# Side-chain replacements in a minibinder for a Clostridium DUF2508 family protein

An arginine near the N-terminus of the target, a DUF2508 family protein from Clostridium, meets five residues of the starting design, a 92-residue minibinder. All structures and binding effects described here are computed, and however plausible, none has been measured.

Target sequence: MDRKKVIEMICDYNKYDEEQKQIINYLEEARVEWENARICFQFVSDPKLIDLVIYKEDEAKAKYVYFLSLAKEKGIKLDATLMVE

Starting binder sequence: DNESVEIGISLDDLFNKNPFELMIFIILTLLKQGGYSDDLSEEVKEIGEELEESEGYSDEEAKESLEEVIEILEKNGVSTSLLKKMKDVLFN

That arginine, Arg3, belongs to a site formed by the target's helices and its C-terminal strand. Each variant is made from the best design so far, called the reference, and compared with it.

## 1. Leu30→Met

The Leu30→Met variant is predicted to bind the target more weakly than the reference. Leu30, in binder helix 2, rests against Leu82 of the target strand, whereas the variant has no reliable bound structure. Methionine is also hydrophobic, but its longer, more flexible chain may fit less snugly. Leucine stays.

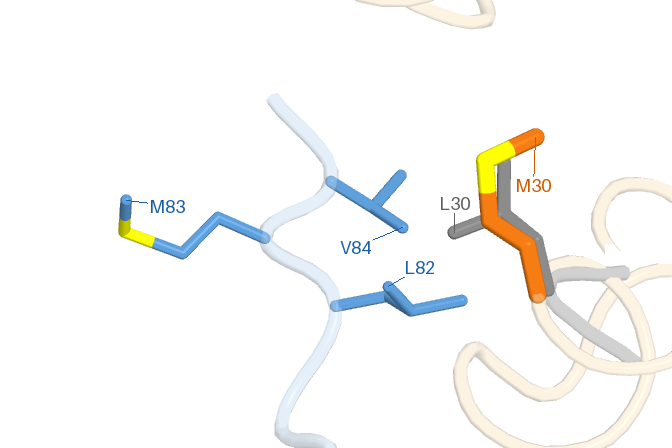
Leu30→Met near target Leu82, Met83 and Val84, with the variant laid onto the reference pose, the old side chain gray, the new one orange and target residues blue. In every panel, a dashed line is a polar contact in that particular model; only those that persist from model to model count as bonds in the text.

## 2. Gln33→Met

Given Gln33→Met, the variant is expected to fall far short of the reference in binding. Gln33, also in binder helix 2, has no persistent target contact, and the methionine variant cannot be placed with confidence. The contacts do not explain the loss, although the polar amide may serve the binder's own fold. Glutamine is retained.

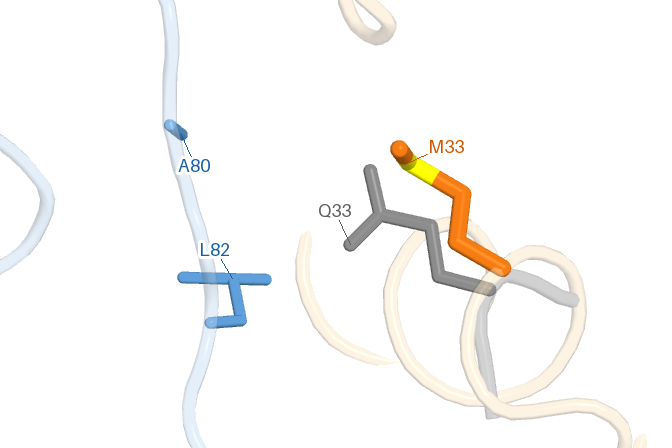
Gln33→Met near target Ala80 and Leu82, with the variant laid onto the reference pose.

## 3. Tyr36→Lys/Leu82→Phe

With Tyr36→Lys/Leu82→Phe, binding would probably be compromised. In the reference, the binder's loop residue Tyr36 grazes target Val84, and its helix 5 residue Leu82 lies against target Met9. The variant's placement is uncertain. Phenylalanine may crowd the interface, or the loop may need its aromatic ring, but the two effects cannot be separated. Neither replacement is kept.

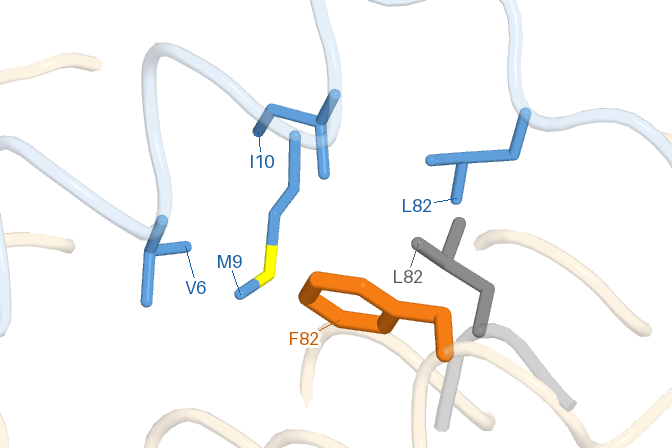
Leu82→Phe near target Val6, Met9, Ile10 and Leu82, with the variant laid onto the reference pose.

## 4. Pro19→Ala

Benchmarked against the reference, Pro19→Ala ranks lower for predicted binding. Pro19, in binder helix 2, only brushes target Arg3, yet the variant yields no dependable pose. Proline restricts the backbone, so it may help position the preceding segment, which meets Arg3. Proline remains.

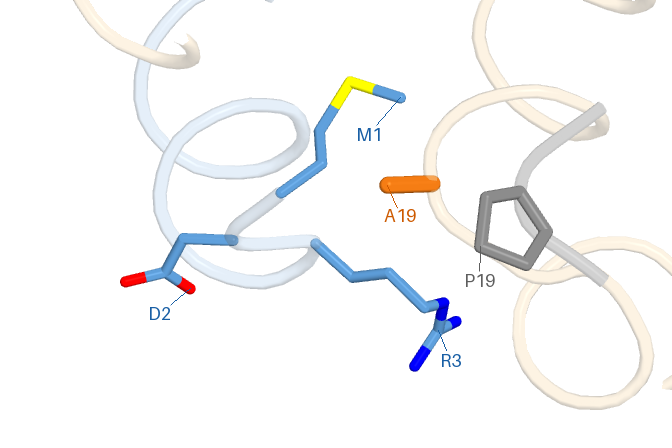
Pro19→Ala near target Met1, Asp2 and Arg3.

## 5. Asp1→Ser

For Asp1→Ser, computed binding is stronger than that of the reference. Neither residue holds a steady target contact from the binder's N-terminus. Elsewhere, binder Phe15 gains a backbone hydrogen bond to target Arg3. Removing a negative charge from an acidic binder may help, but local contacts offer no explanation. This variant becomes the reference.

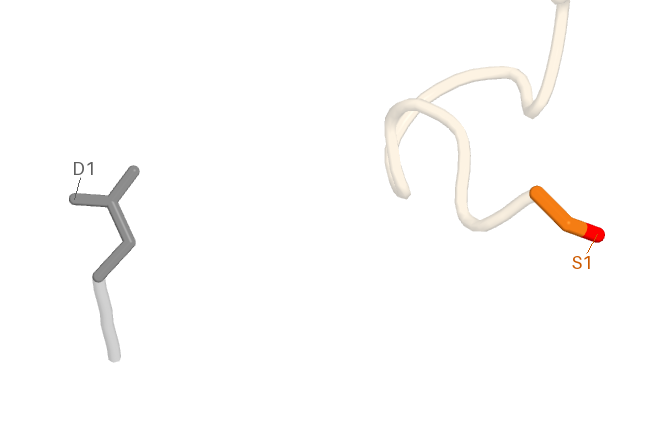
Asp1→Ser, with the old binder laid onto the new pose and no target residue close enough to be drawn.

## 6. Ile7→Leu/Lys85→Arg

Given Ile7→Leu/Lys85→Arg, the variant is expected to fall short of the reference. In the binder strand, Leu7 preserves isoleucine's packing against target Ala80 and Leu82 and adds a backbone hydrogen bond with Ala80. In helix 5, Arg85 skims target Met9 as lysine does.

Elsewhere, binder Val5 and Leu14 gain packing, and the backbone hydrogen bond of Phe15 shifts from target Arg3 to Arg31. Binder Asp12 loses both its hydrogen bond to target Tyr64 and its contact with Leu68. These losses may outweigh the gains, though neither replacement can be singled out. Both are dropped.

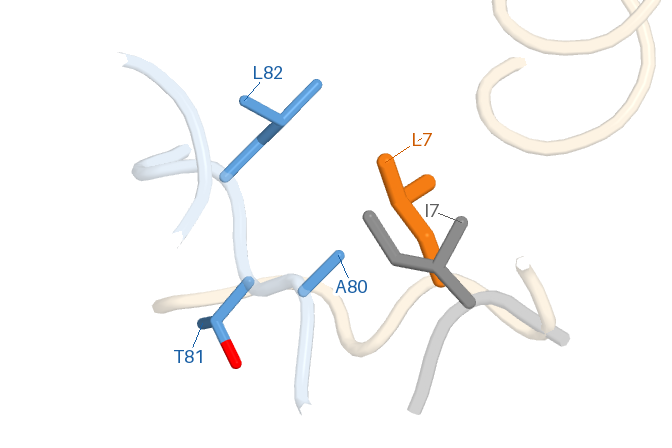
Ile7→Leu near target Ala80, Thr81 and Leu82.

## 7. Leu90→Glu

With Leu90→Glu, binding would probably be severely compromised. Leu90, in binder helix 5, lies against target Asp2, Arg3 and Val6, and no trustworthy complex emerges for the variant. Glutamate could in principle pair with Arg3, but it likely covers Val6 poorly and brings like charge close to Asp2. Leucine is kept.

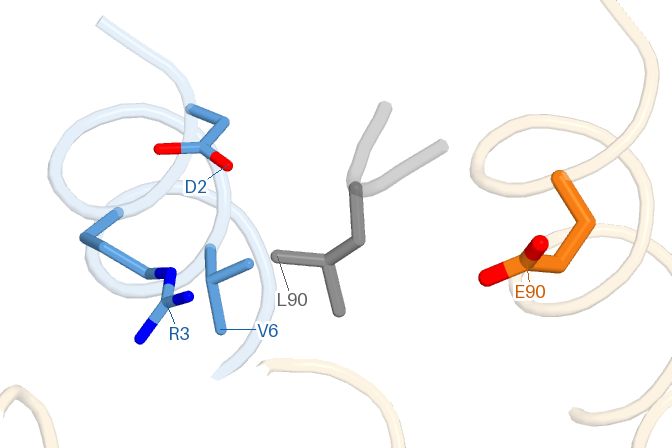
Leu90→Glu near target Asp2, Arg3 and Val6, with the variant laid onto the reference pose.

## 8. Leu30→His/Leu90→Val

Against the reference, Leu30→His/Leu90→Val ranks far lower for predicted binding. The binder's Leu30 normally covers target Leu82, and its Leu90 covers Asp2, Arg3 and Val6, but the variant's binding mode is unresolved. Histidine is more polar than leucine, while valine is shorter and less suited to a helix. Either or both could be responsible, and the reference stands.

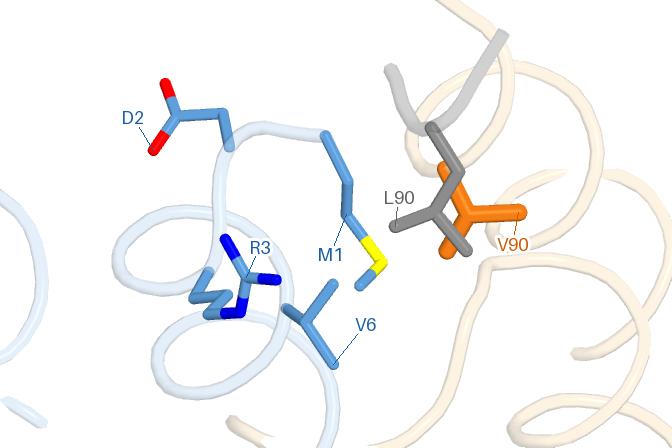
Leu90→Val near target Met1, Asp2, Arg3 and Val6.

## 9. Leu11→Lys

Predicted binding of Leu11→Lys is much weaker than that of the reference. Leu11, in binder helix 1, nestles against target Ile76 and Leu78, whereas the lysine variant has no well-defined position on the target. Burying a charge among these hydrophobic side chains is probably costly. The replacement is discarded.

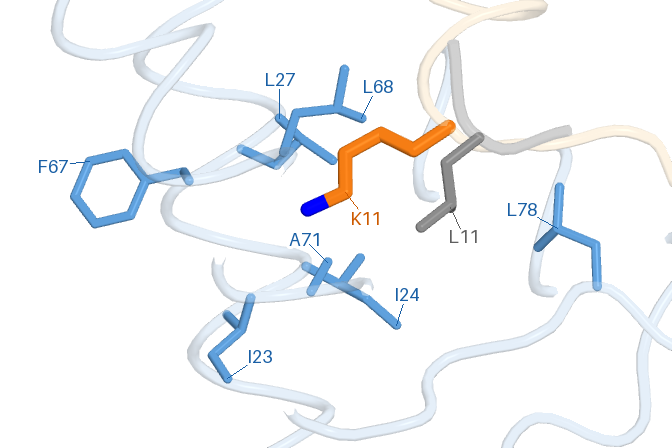
Leu11→Lys near target Leu27, Phe67, Leu68 and Leu78, with the variant laid onto the reference pose.

## 10. Lys17→Leu

Given Lys17→Leu, the variant is expected to bind less well than the reference. This binder loop position hydrogen-bonds to target Arg3 through its backbone with either residue, so the contacts do not account for the decline. A hydrophobic side chain may be poorly suited to the loop, or lysine's positive charge may matter. Lysine stays.

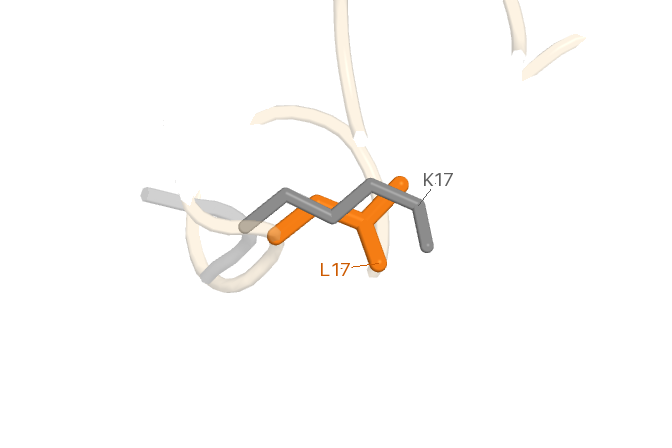
Lys17→Leu, with no target residue close enough to be drawn.

## 11. Asn16→Met

With Asn16→Met, binding would probably improve. Asn16, in binder helix 1, touches target Tyr64, while methionine keeps that contact and also reaches Trp34. Its long, nonpolar chain plausibly suits these two aromatic rings better than a short amide does. Nearby, binder Leu14 trades packing against target Val6 for Arg3. Met16 is carried forward in the new reference.

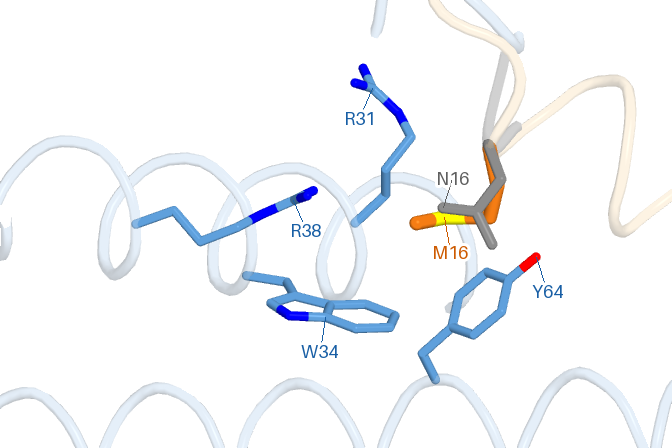
Asn16→Met near target Arg31, Trp34, Arg38 and Tyr64.

## 12. Lys17→Glu

Benchmarked against the reference, Lys17→Glu ranks far lower for predicted binding. The loop's backbone hydrogen bond to target Arg3 survives, but glutamate forms no salt bridge with that arginine. Binder Leu14 loses its packing against Arg3, and Phe15 its backbone hydrogen bond to it. Binder Asp12 exchanges its hydrogen bond to target Tyr64 for a salt bridge with Lys72.

Together with the leucine variant, this suggests that lysine helps indirectly, perhaps by offsetting the binder's many acidic residues. Lysine is again retained.

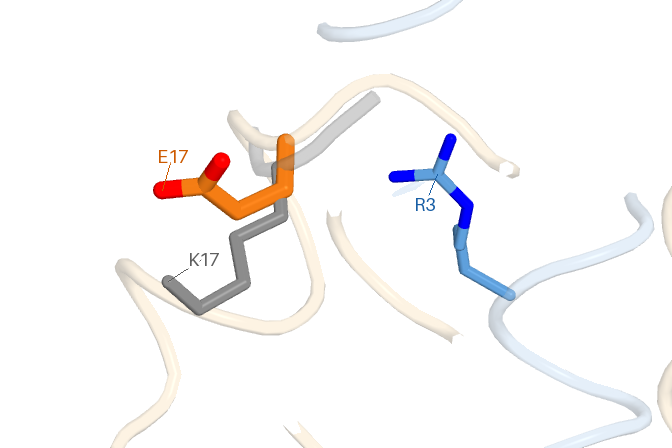
Lys17→Glu near target Arg3.

## 13. Asp12→Leu

The Asp12→Leu variant is computed to bind far more weakly than the reference. Asp12, in binder helix 1, hydrogen-bonds to target Tyr64 and sits against Leu68. Leucine cannot accept that bond and makes only glancing contact with Leu68. Binder Leu14 regains target Val6, but Phe15 loses its bond to target Arg3, and Ser79 its contact with target Glu85. A polar partner for the tyrosine hydroxyl appears more useful here than added hydrophobicity, and aspartate stays.

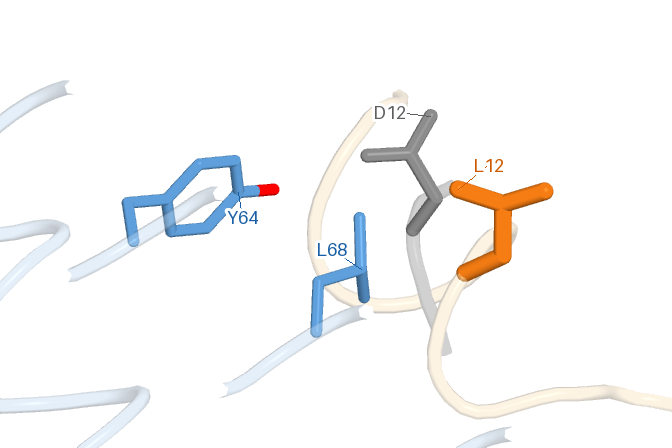
Asp12→Leu near target Tyr64 and Leu68.

## 14. Glu6→Thr/Leu82→Ile

Given Glu6→Thr/Leu82→Ile, the variant is expected to surpass the reference in binding. In the binder strand, Glu6 has no lasting target contact, whereas Thr6 hydrogen-bonds to target Thr81. In helix 5, Ile82 keeps leucine's contact with target Met9 and adds target Ile10 and Leu82.

Binder Asn2 and Ser4 now meet target Met83, and Ile9 gains a backbone hydrogen bond with target Leu78. Binder Leu11, Asp12 and Ser79 lose packing against target Ile76, Leu68 and Glu85, respectively. Threonine favors strands, and isoleucine may fill the gap between the target's helix and strand, but their contributions are not isolated. Both enter the reference.

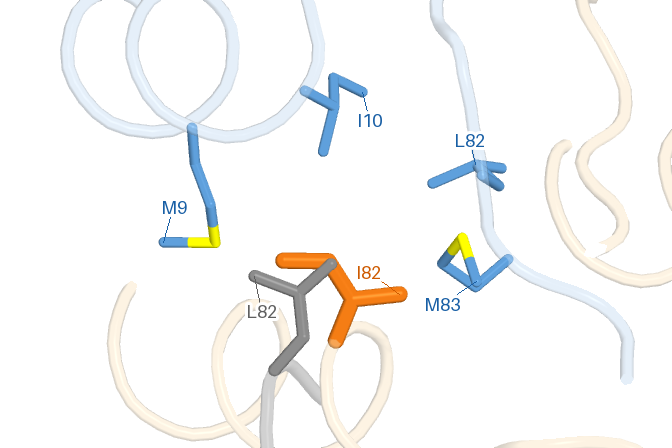
Leu82→Ile near target Met9, Ile10, Leu82 and Met83.

## 15. Thr6→Val/Ile7→Gln

With Thr6→Val/Ile7→Gln, binding would probably suffer. Valine lacks the hydroxyl that bonds to target Thr81, and instead packs against and forms a backbone hydrogen bond with target Ala80. In the reference, binder Ile7 makes the backbone bond with Ala80 and covers target Leu82, whereas Gln7 holds no steady contact.

Binder Leu11, Asp12 and Met86 gain packing, but Asn2 and Ser4 leave target Met83, and Glu3 loses its backbone bond with target Val84. The strand pairing appears to slip, through either replacement or both. Neither is adopted.

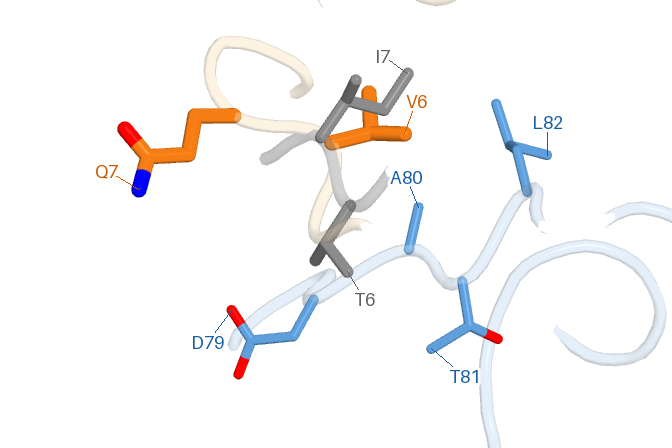
Thr6→Val/Ile7→Gln near target Asp79, Ala80, Thr81 and Leu82.

## 16. Glu3→Arg

Against the reference, Glu3→Arg ranks higher for predicted binding. Glu3, in the binder strand, makes a backbone hydrogen bond with target Val84. Arginine preserves it, adds another with target Glu85, packs against both residues and forms a salt bridge with Glu85. Binder Tyr36 also gains a hydrogen bond to Glu85, while Ser4 loses contact with target Met83. Reversing the charge likely secures the target's acidic C-terminus, and the replacement is kept.

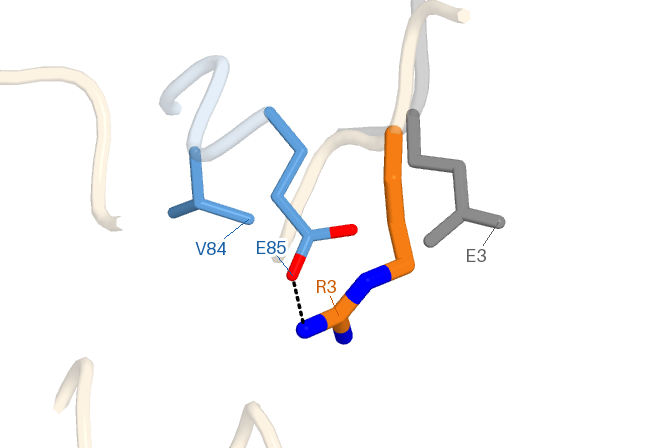
Glu3→Arg near target Val84 and Glu85.

## The resulting design and what the target favors

The best design carries Asp1→Ser/Glu3→Arg/Glu6→Thr/Asn16→Met/Leu82→Ile. It is predicted to bind far better than the starting design, with a confidently modelled interface.

Final binder sequence: SNRSVTIGISLDDLFMKNPFELMIFIILTLLKQGGYSDDLSEEVKEIGEELEESEGYSDEEAKESLEEVIEILEKNGVSTSILKKMKDVLFN

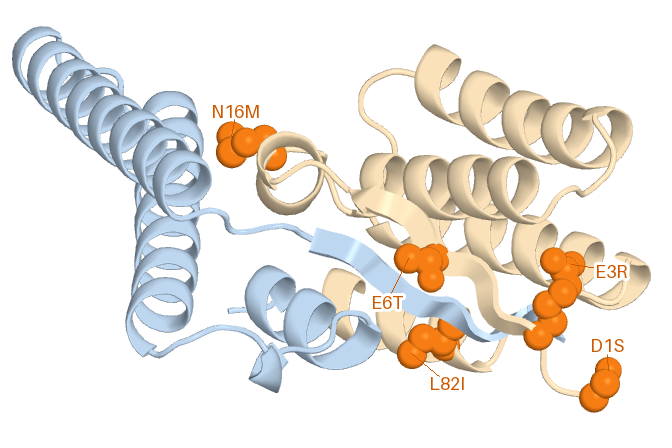
The whole final complex, with the target pale blue, the binder pale orange and side chains that differ from the start as orange spheres.

The predictions favor a binder strand paired with the target's C-terminal strand through the backbone at binder positions 3, 5, 7 and 9. The preferred strand has arginine at position 3 for target Glu85, threonine at 6 for Thr81 and isoleucine at 7 for Leu82, though the last two are examined only in paired replacements.

On the target's helices, the models favor binder Asp12 as a hydrogen-bond partner for Tyr64 and a long nonpolar Met16 against Trp34 and Tyr64. Binder Phe15, never varied, spans target Ile7, Leu27, Glu28, Arg31 and Tyr64, while the backbones of binder residues 14, 15 and 17 hold target Arg3. Aliphatic side chains complete the interface: binder Leu11 on target Leu68 and Leu78, Leu30 on Leu82 and Val84, Ile82 on Met9, Ile10 and Leu82, and Leu90 on Arg3 and Val6.

The predictions disfavor lysine at binder position 11, glutamate at 90, leucine at 12 and even methionine at 30. They also favor preserving binder Lys17, Pro19 and Gln33, whose side chains make little or no direct contact with the target.